Mutations in a minibinder designed against a bacterial CBS domain-containing protein

The target was a bacterial CBS domain-containing protein, possibly represented here by a single domain. Its site was a largely helical surface on which hydrophobic patches lay beside charged side chains.

Target sequence: MNKNFDDELNRMDEIESQSDSPITRALSLDDPISKLSLRHHPIVSSGINLKSVIKILHDEKVGCVMIQNNDQIIGVMTERDFLLRVTAKGLDMESEKIDNYMTKKPETLTKNDPISYALNKMHIYGIRHIPILNDNGKIHGMISVKDIISHLGNYFGEQIVNLPPNPSQDILDRPEGG

Starting binder, 67 residues in three helices: MIDEFIKYLKDLKNFYKELKYEIKELPDSQKQPYKELLEVIYDDYNDSFFDLIEVLIKEFEEIKKKQ

All structures and binding outcomes below came from prediction, and none was measured. Each variant was built on, and compared with, the best design so far, termed the reference. Mutations always denote binder residues.

D44S removed a second-helix aspartate that lay against the like-charged target E79. Binding under D44S was predicted to be preserved, and the reference was kept. The serine made a backbone hydrogen bond to target K146, while binder Y45 leaned on target E79. Relieving the apparent repulsion seemed to offer little.

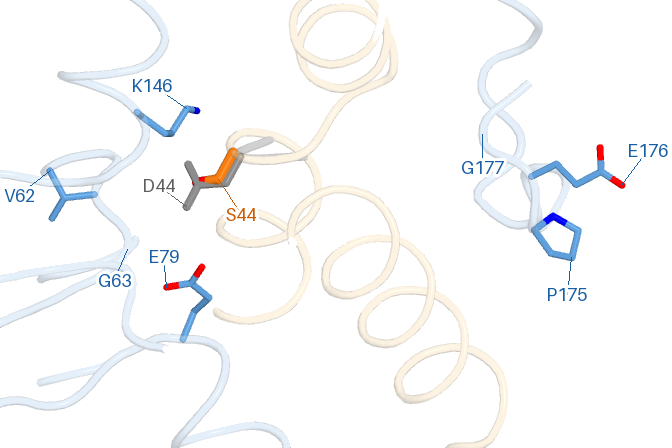
D44S near target E79 and K146, with the old side chain gray, the new one orange and target residues blue. Here and below, any dashes link polar atoms that lie close in one sampled model; some don't hold up in repeat predictions, and the text doesn't count them.

P33Q replaced a second-helix proline that grazed target M93. It was flagged as probably tighter in the predictions and became the reference. The glutamine only brushed target L91 and M93, but binder Q30 gained a hydrogen bond to the target T87 backbone, while binder Y34 lost hold of target V86. Since proline constrains a helix, the benefit may have come through the backbone.

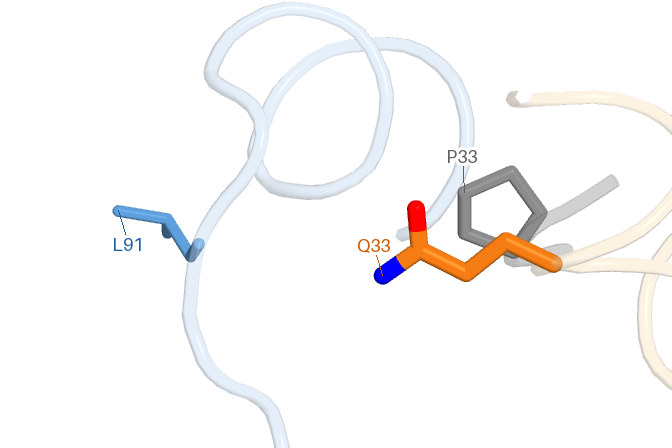
P33Q beside target L91.

F5M, F15I, E36F and Y45E were combined. In the first helix, F5 had contacted target L119 and L152, and F15 target R80 and R128; further along, E36 had met target H58, and Y45 target E79. The computed outcome was a far looser binder, which was discarded. No reliable binding arrangement emerged. Losing three aromatic side chains and placing an acid near target E79 were plausible, inseparable causes.

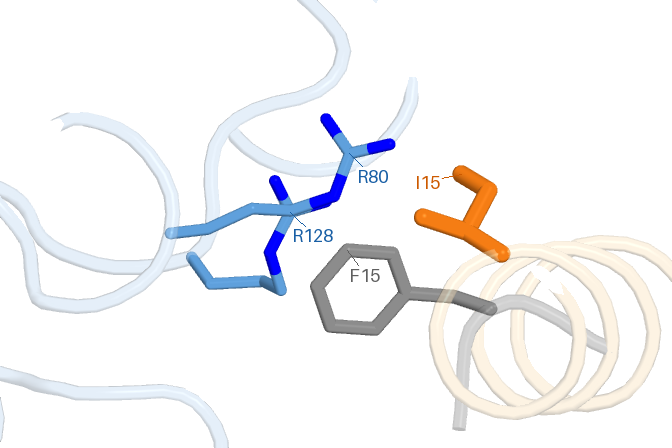
F15I near target R80 and R128, with the variant laid onto the earlier pose.

L19T and D43S altered a first-helix leucine resting on target R80 and L83 and a second-helix aspartate at the fringe of target K146. Predicted target engagement improved, and both were carried forward. T19 hydrogen-bonded to target R80, S43 remained peripheral, and binder Y34 regained target V86. A hydroxyl suits an arginine neighbor, but neither mutation could be credited alone.

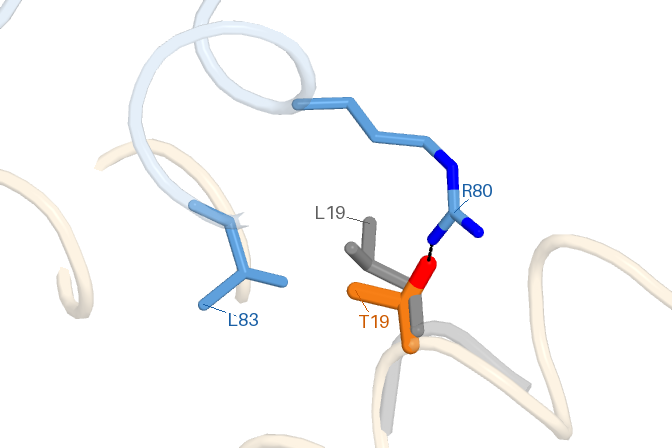
L19T with target R80 and L83.

Y34K replaced the second-helix tyrosine covering target V86, T87 and M93. Introduced into the binder, it compromised predicted affinity and was dropped. The lysine found no stable partner, and binder contacts with target H58 and L152 loosened as others formed. A flexible, charged side chain probably suited this uncharged patch poorly.

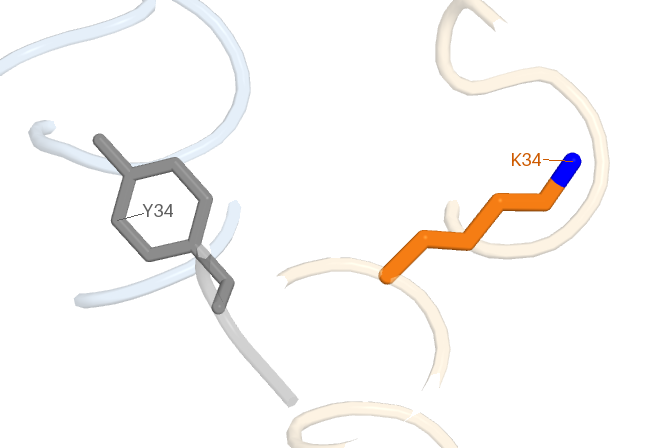
Y34K, with the old binder laid onto the new pose and no target residue close enough to draw.

Y8V, F15E and V55F came next. Y8 had touched target M122, H123 and V145 and hydrogen-bonded to the I127 backbone; F15 had skimmed target R80, and third-helix V55 had no steady partner. The variant was predicted to bind better and became the reference. V8 retained target M122 and H123, E15 lay against target R80 and formed a salt bridge with R128, and F55 reached target F156. Charge complementarity and aromatic packing may both have helped.

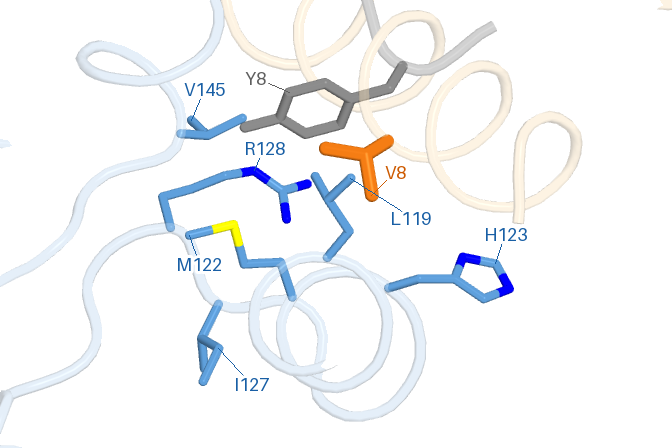
Y8V among target L119, M122, H123, I127, R128 and V145.

K7N and Q30L changed a first-helix lysine against target H123 and a second-helix glutamine that lightly touched target T87 and G90. Binding was predicted to be preserved, leaving the reference unchanged. Both replacements kept the same contacts, suggesting little dependence on these side chains.

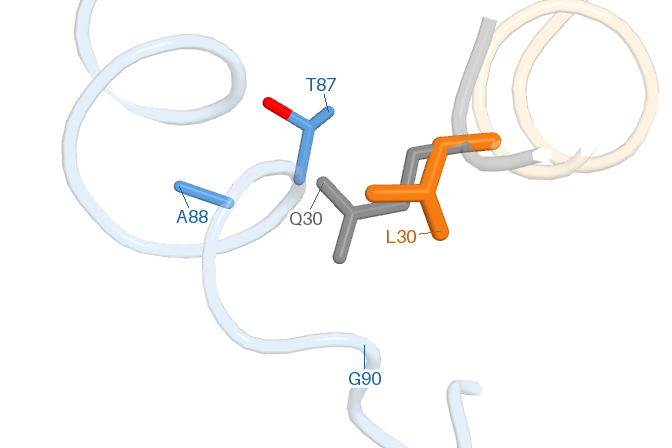
Q30L near target T87, A88 and G90.

L12D, Y34S and L37R replaced first-helix L12, against target R128 and V145; Y34, over target V86, T87 and M93; and second-helix L37, against target I54, E79 and F82. The predictions flagged this set as probably far looser, and it was rejected. The binder shifted, and its E36 and E39 lost target H58. D12 kept only target V145, S34 made glancing contacts, and R37 formed a salt bridge with target E79 but left I54 and F82. The ion pair apparently could not repay the lost hydrophobic packing.

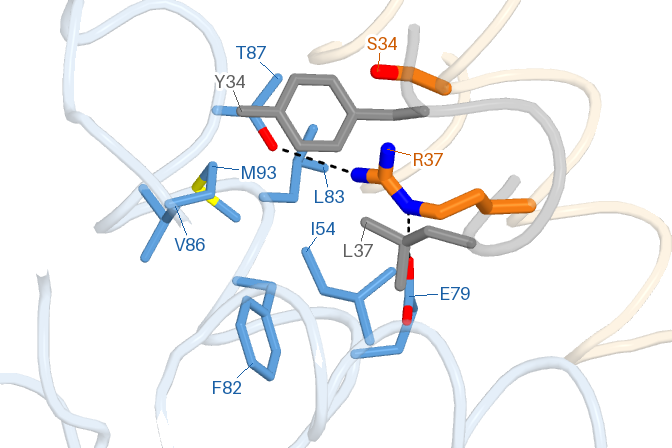
L37R and Y34S with target I54, E79, F82, V86, T87 and M93.

Y34N and E59K changed the same tyrosine and a third-helix glutamate touching target I23. The computed outcome was a binder likely on par with the reference, which was retained. N34 contacted only target T87, which binder L26 also reached, and K59 barely met target I23. The ring thus appeared dispensable, at least in this pairing.

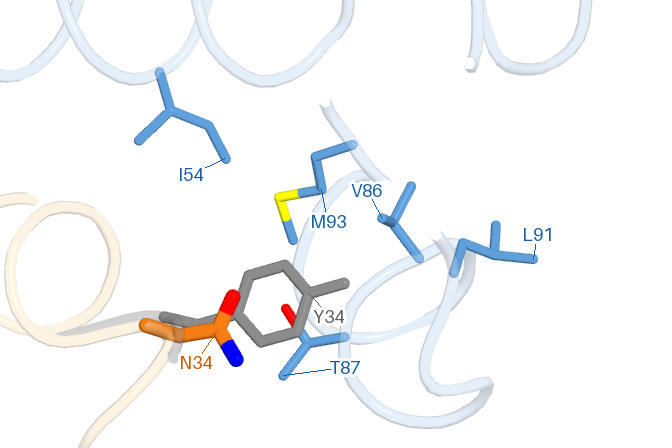
Y34N near target V86, T87 and M93.

Y34E, E36V and F60K again altered the tyrosine, together with E36, on target H58, and third-helix F60, on target I23 and L152. Predicted engagement fell sharply, and none was kept. The complex could not be modelled with confidence. Two new charges facing largely nonpolar surfaces offered a likely, though unisolated, explanation.

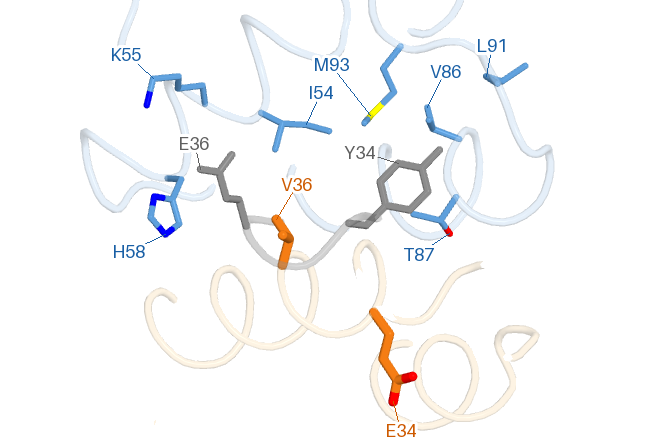
Y34E and E36V near target H58, V86, T87 and M93, with the variant laid onto the earlier pose.

E22I, Q33Y, S43W and K66Y were tested together. First-helix E22 had rested on target L83 and L84, Q33 had grazed target L91 and M93, S43 had grazed target K146, and third-helix K66 had no lasting contact. The mutations conserved predicted affinity and were not adopted. I22 kept target L83, Y33 lay on target M93 and hydrogen-bonded to its backbone, W43 reached target H58 and K61, and Y66 stayed free. Extra bulk at the rim seemed to bring no net benefit.

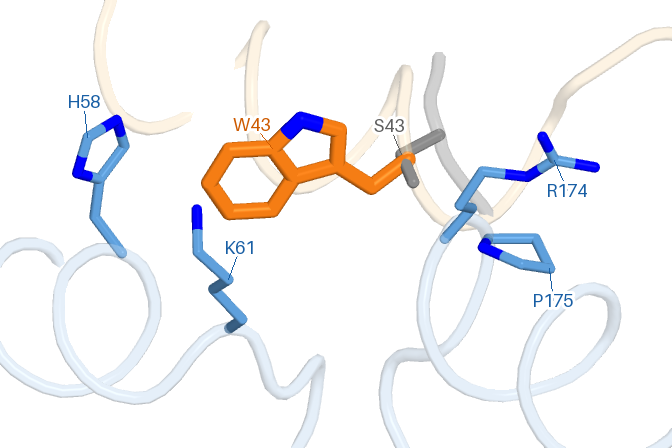
S43W beside target H58 and K61.

E4I and D44N removed two acids. First-helix E4 had hydrogen-bonded to target N120, while D44, still beside target E79, had a salt bridge and a backbone hydrogen bond with target K146. The variant was predicted to bind about as well, so the reference stood. In a shifted pose, I4 met target L119, N120 and H123, and N44 made only faint contacts. Losing both repulsion and attraction at position 44 may have balanced out.

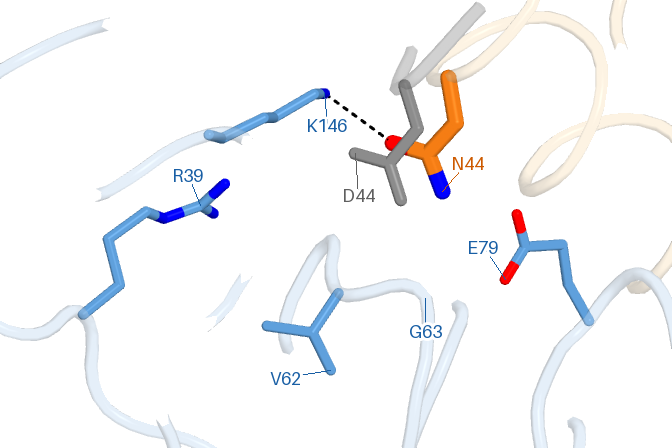
D44N among target R39, V62, G63, E79 and K146.

K7N alone revisited the lysine against target H123. Binding was again predicted to be preserved, and the reference remained. The asparagine kept that contact, implying that the positive charge was unnecessary.

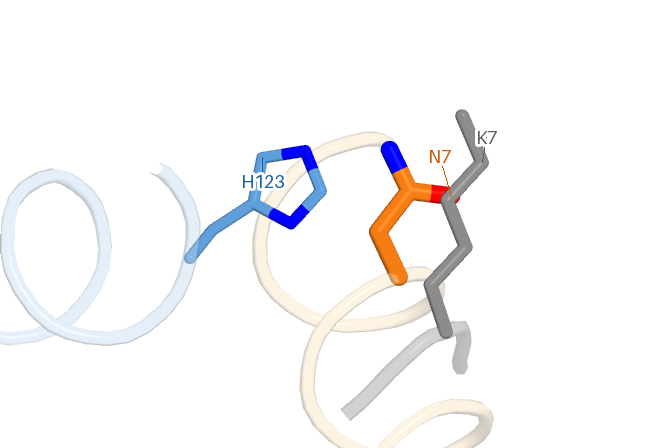
K7N beside target H123.

L26Q, I41G, L56F and E59L spanned the binder. Loop residue L26 had brushed target L83 and T87, and second-helix I41 had contacted target L83 and E79, with a backbone hydrogen bond to the latter. In the third helix, L56 had met target I149 and L152, and E59 target I23. The set was flagged as probably far looser in the predictions and was discarded. The pose moved: Q26 stayed marginal, G41 scarcely reached target E79, F56 added target G153, and L59 met target F156. Glycine, which removes packing and destabilizes helices, was a plausible but unproven cause.

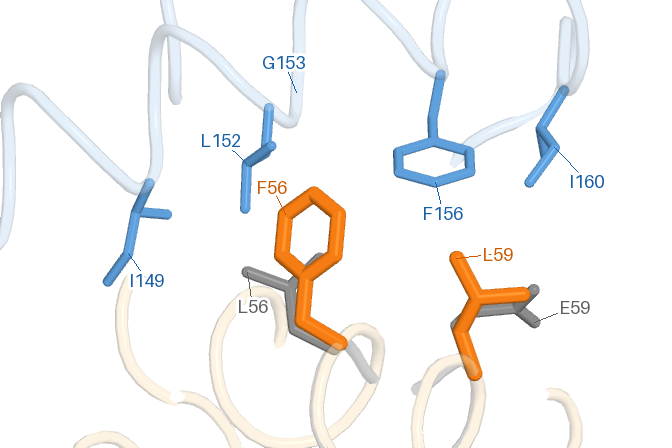
L56F and E59L near target I149, L152, G153 and F156, with the old binder laid onto the new pose.

I23V, Y34F and E39V changed first-helix I23, on target L83; Y34, on target V86, T87 and M93; and second-helix E39, hydrogen-bonded to target H58. The computed outcome was a much looser binder, which was not kept. V23 and F34 retained their partners, and F34 added target I54. V39 touched target H58 without the hydrogen bond, and polar contacts from binder E4 and I41 also disappeared. These losses may have contributed, but hardly explained so large a decline.

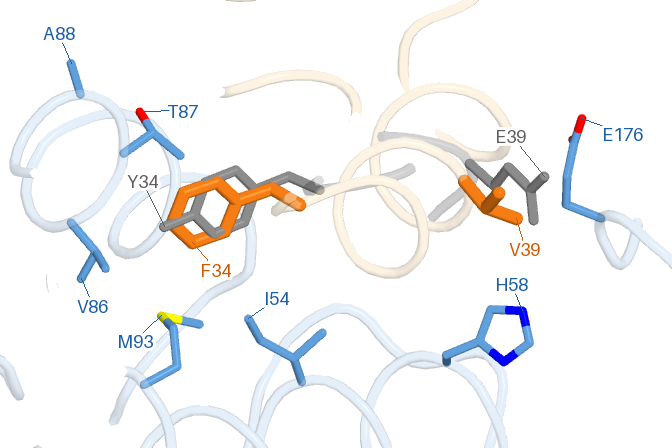
Y34F and E39V with target I54, H58, V86, T87 and M93.

E4I, F5I, E22V and Y34N were combined. E4 had hydrogen-bonded to target N120, F5 had contacted target L119, I148 and L152, E22 target L83 and L84, and Y34 target V86, T87 and M93. Predicted engagement improved, and this variant became the reference. In a shifted pose, I4 lay against target Q18 and H123, I5 kept target L119, V22 kept both leucines, and N34 hydrogen-bonded to target T87. Binder L56 and E59 moved onto target F156. As E4I and Y34N had each appeared in neutral variants, the gain may have required the other mutations or the combination.

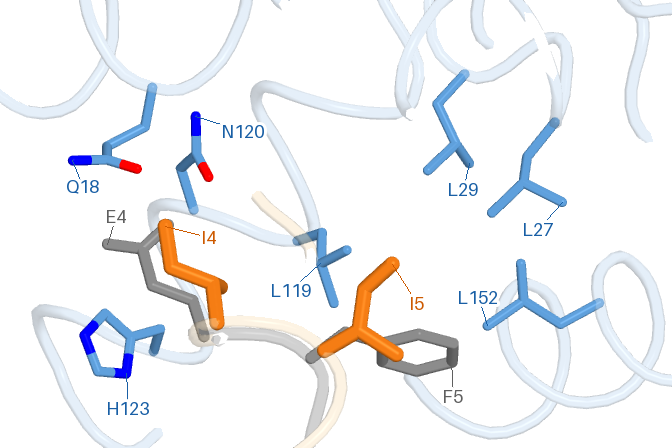
F5I and E4I near target Q18, L119, N120, H123 and L152, with the old binder laid onto the new pose.

K7N and E59K altered residues now touching target H123 and F156, respectively. Together they conserved predicted affinity and were not adopted. Both contacts survived, suggesting that neither depended on charge.

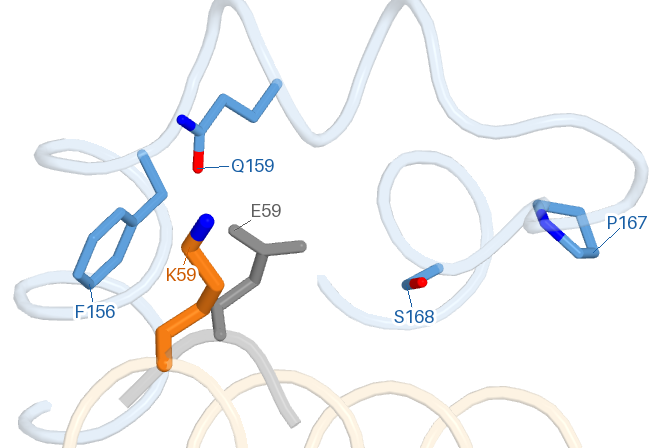
E59K near target F156 and Q159.

T19L and D51N replaced the threonine hydrogen-bonded to target R80 and a third-helix aspartate with no steady partner. The variant was predicted to bind about as well, and the reference was retained. L19 rested on target R80, N51 stayed unengaged, and binder I41 regained its backbone hydrogen bond to target E79. The threonine's hydrogen bond therefore seemed inessential in this background.

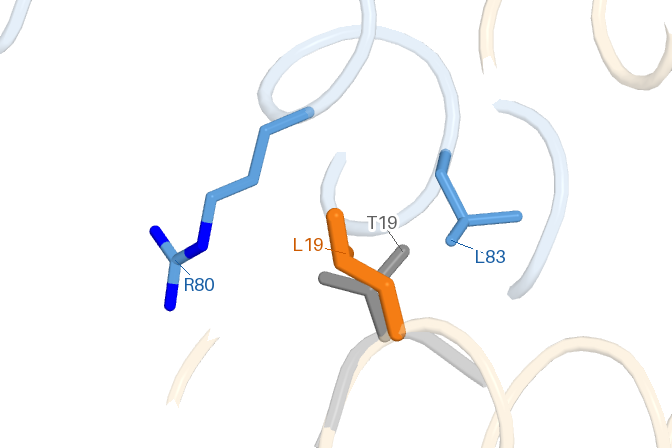
T19L with target R80 and L83.

The best design carried E4I, F5I, Y8V, F15E, L19T, E22V, P33Q, Y34N, D43S and V55F. It was predicted to bind far better than the starting binder, with a confidently modelled interface.

Final sequence: MIDIIIKVLKDLKNEYKETKYVIKELPDSQKQQNKELLEVIYSDYNDSFFDLIEFLIKEFEEIKKKQ

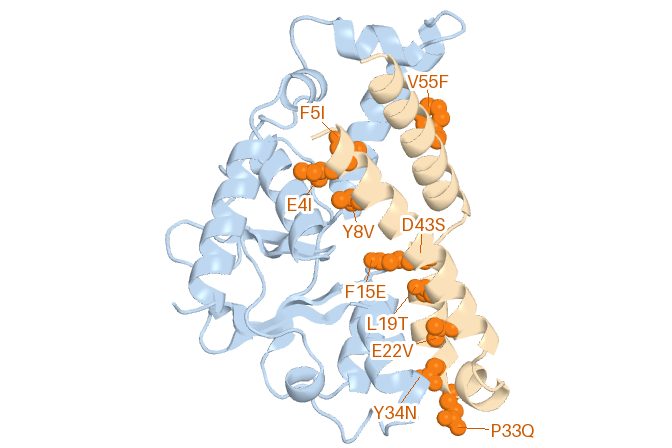
The final complex, with the target pale blue, the binder pale orange and side chains differing from the start as orange spheres.

Overall, the predictions favored hydrophobic side chains over the target's nonpolar patches. Binder I5 and V8 covered target L119, and binder L12 target V145; binder V22, I23, L37, V40 and I41 covered target I54, L57, F82, L83 and L84; and binder F49, L52, F55, L56 and F60 covered target I149, L152 and F156. Favored designs also placed acids at binder positions 15 and 18, facing target R128 and R80, and kept E36 and E39 at target H58. Position 34 accepted tyrosine or an asparagine able to hydrogen-bond to target T87, and glutamine was preferred to proline at 33. Positions 7, 19, 43, 44 and 59 appeared tolerant.

The predictions disfavored lysine at binder position 34. They also argued against charges at 12, 37 or 60, glycine at 41, and hydrophobic replacements for E36 or E39, although that evidence came only from combined mutations.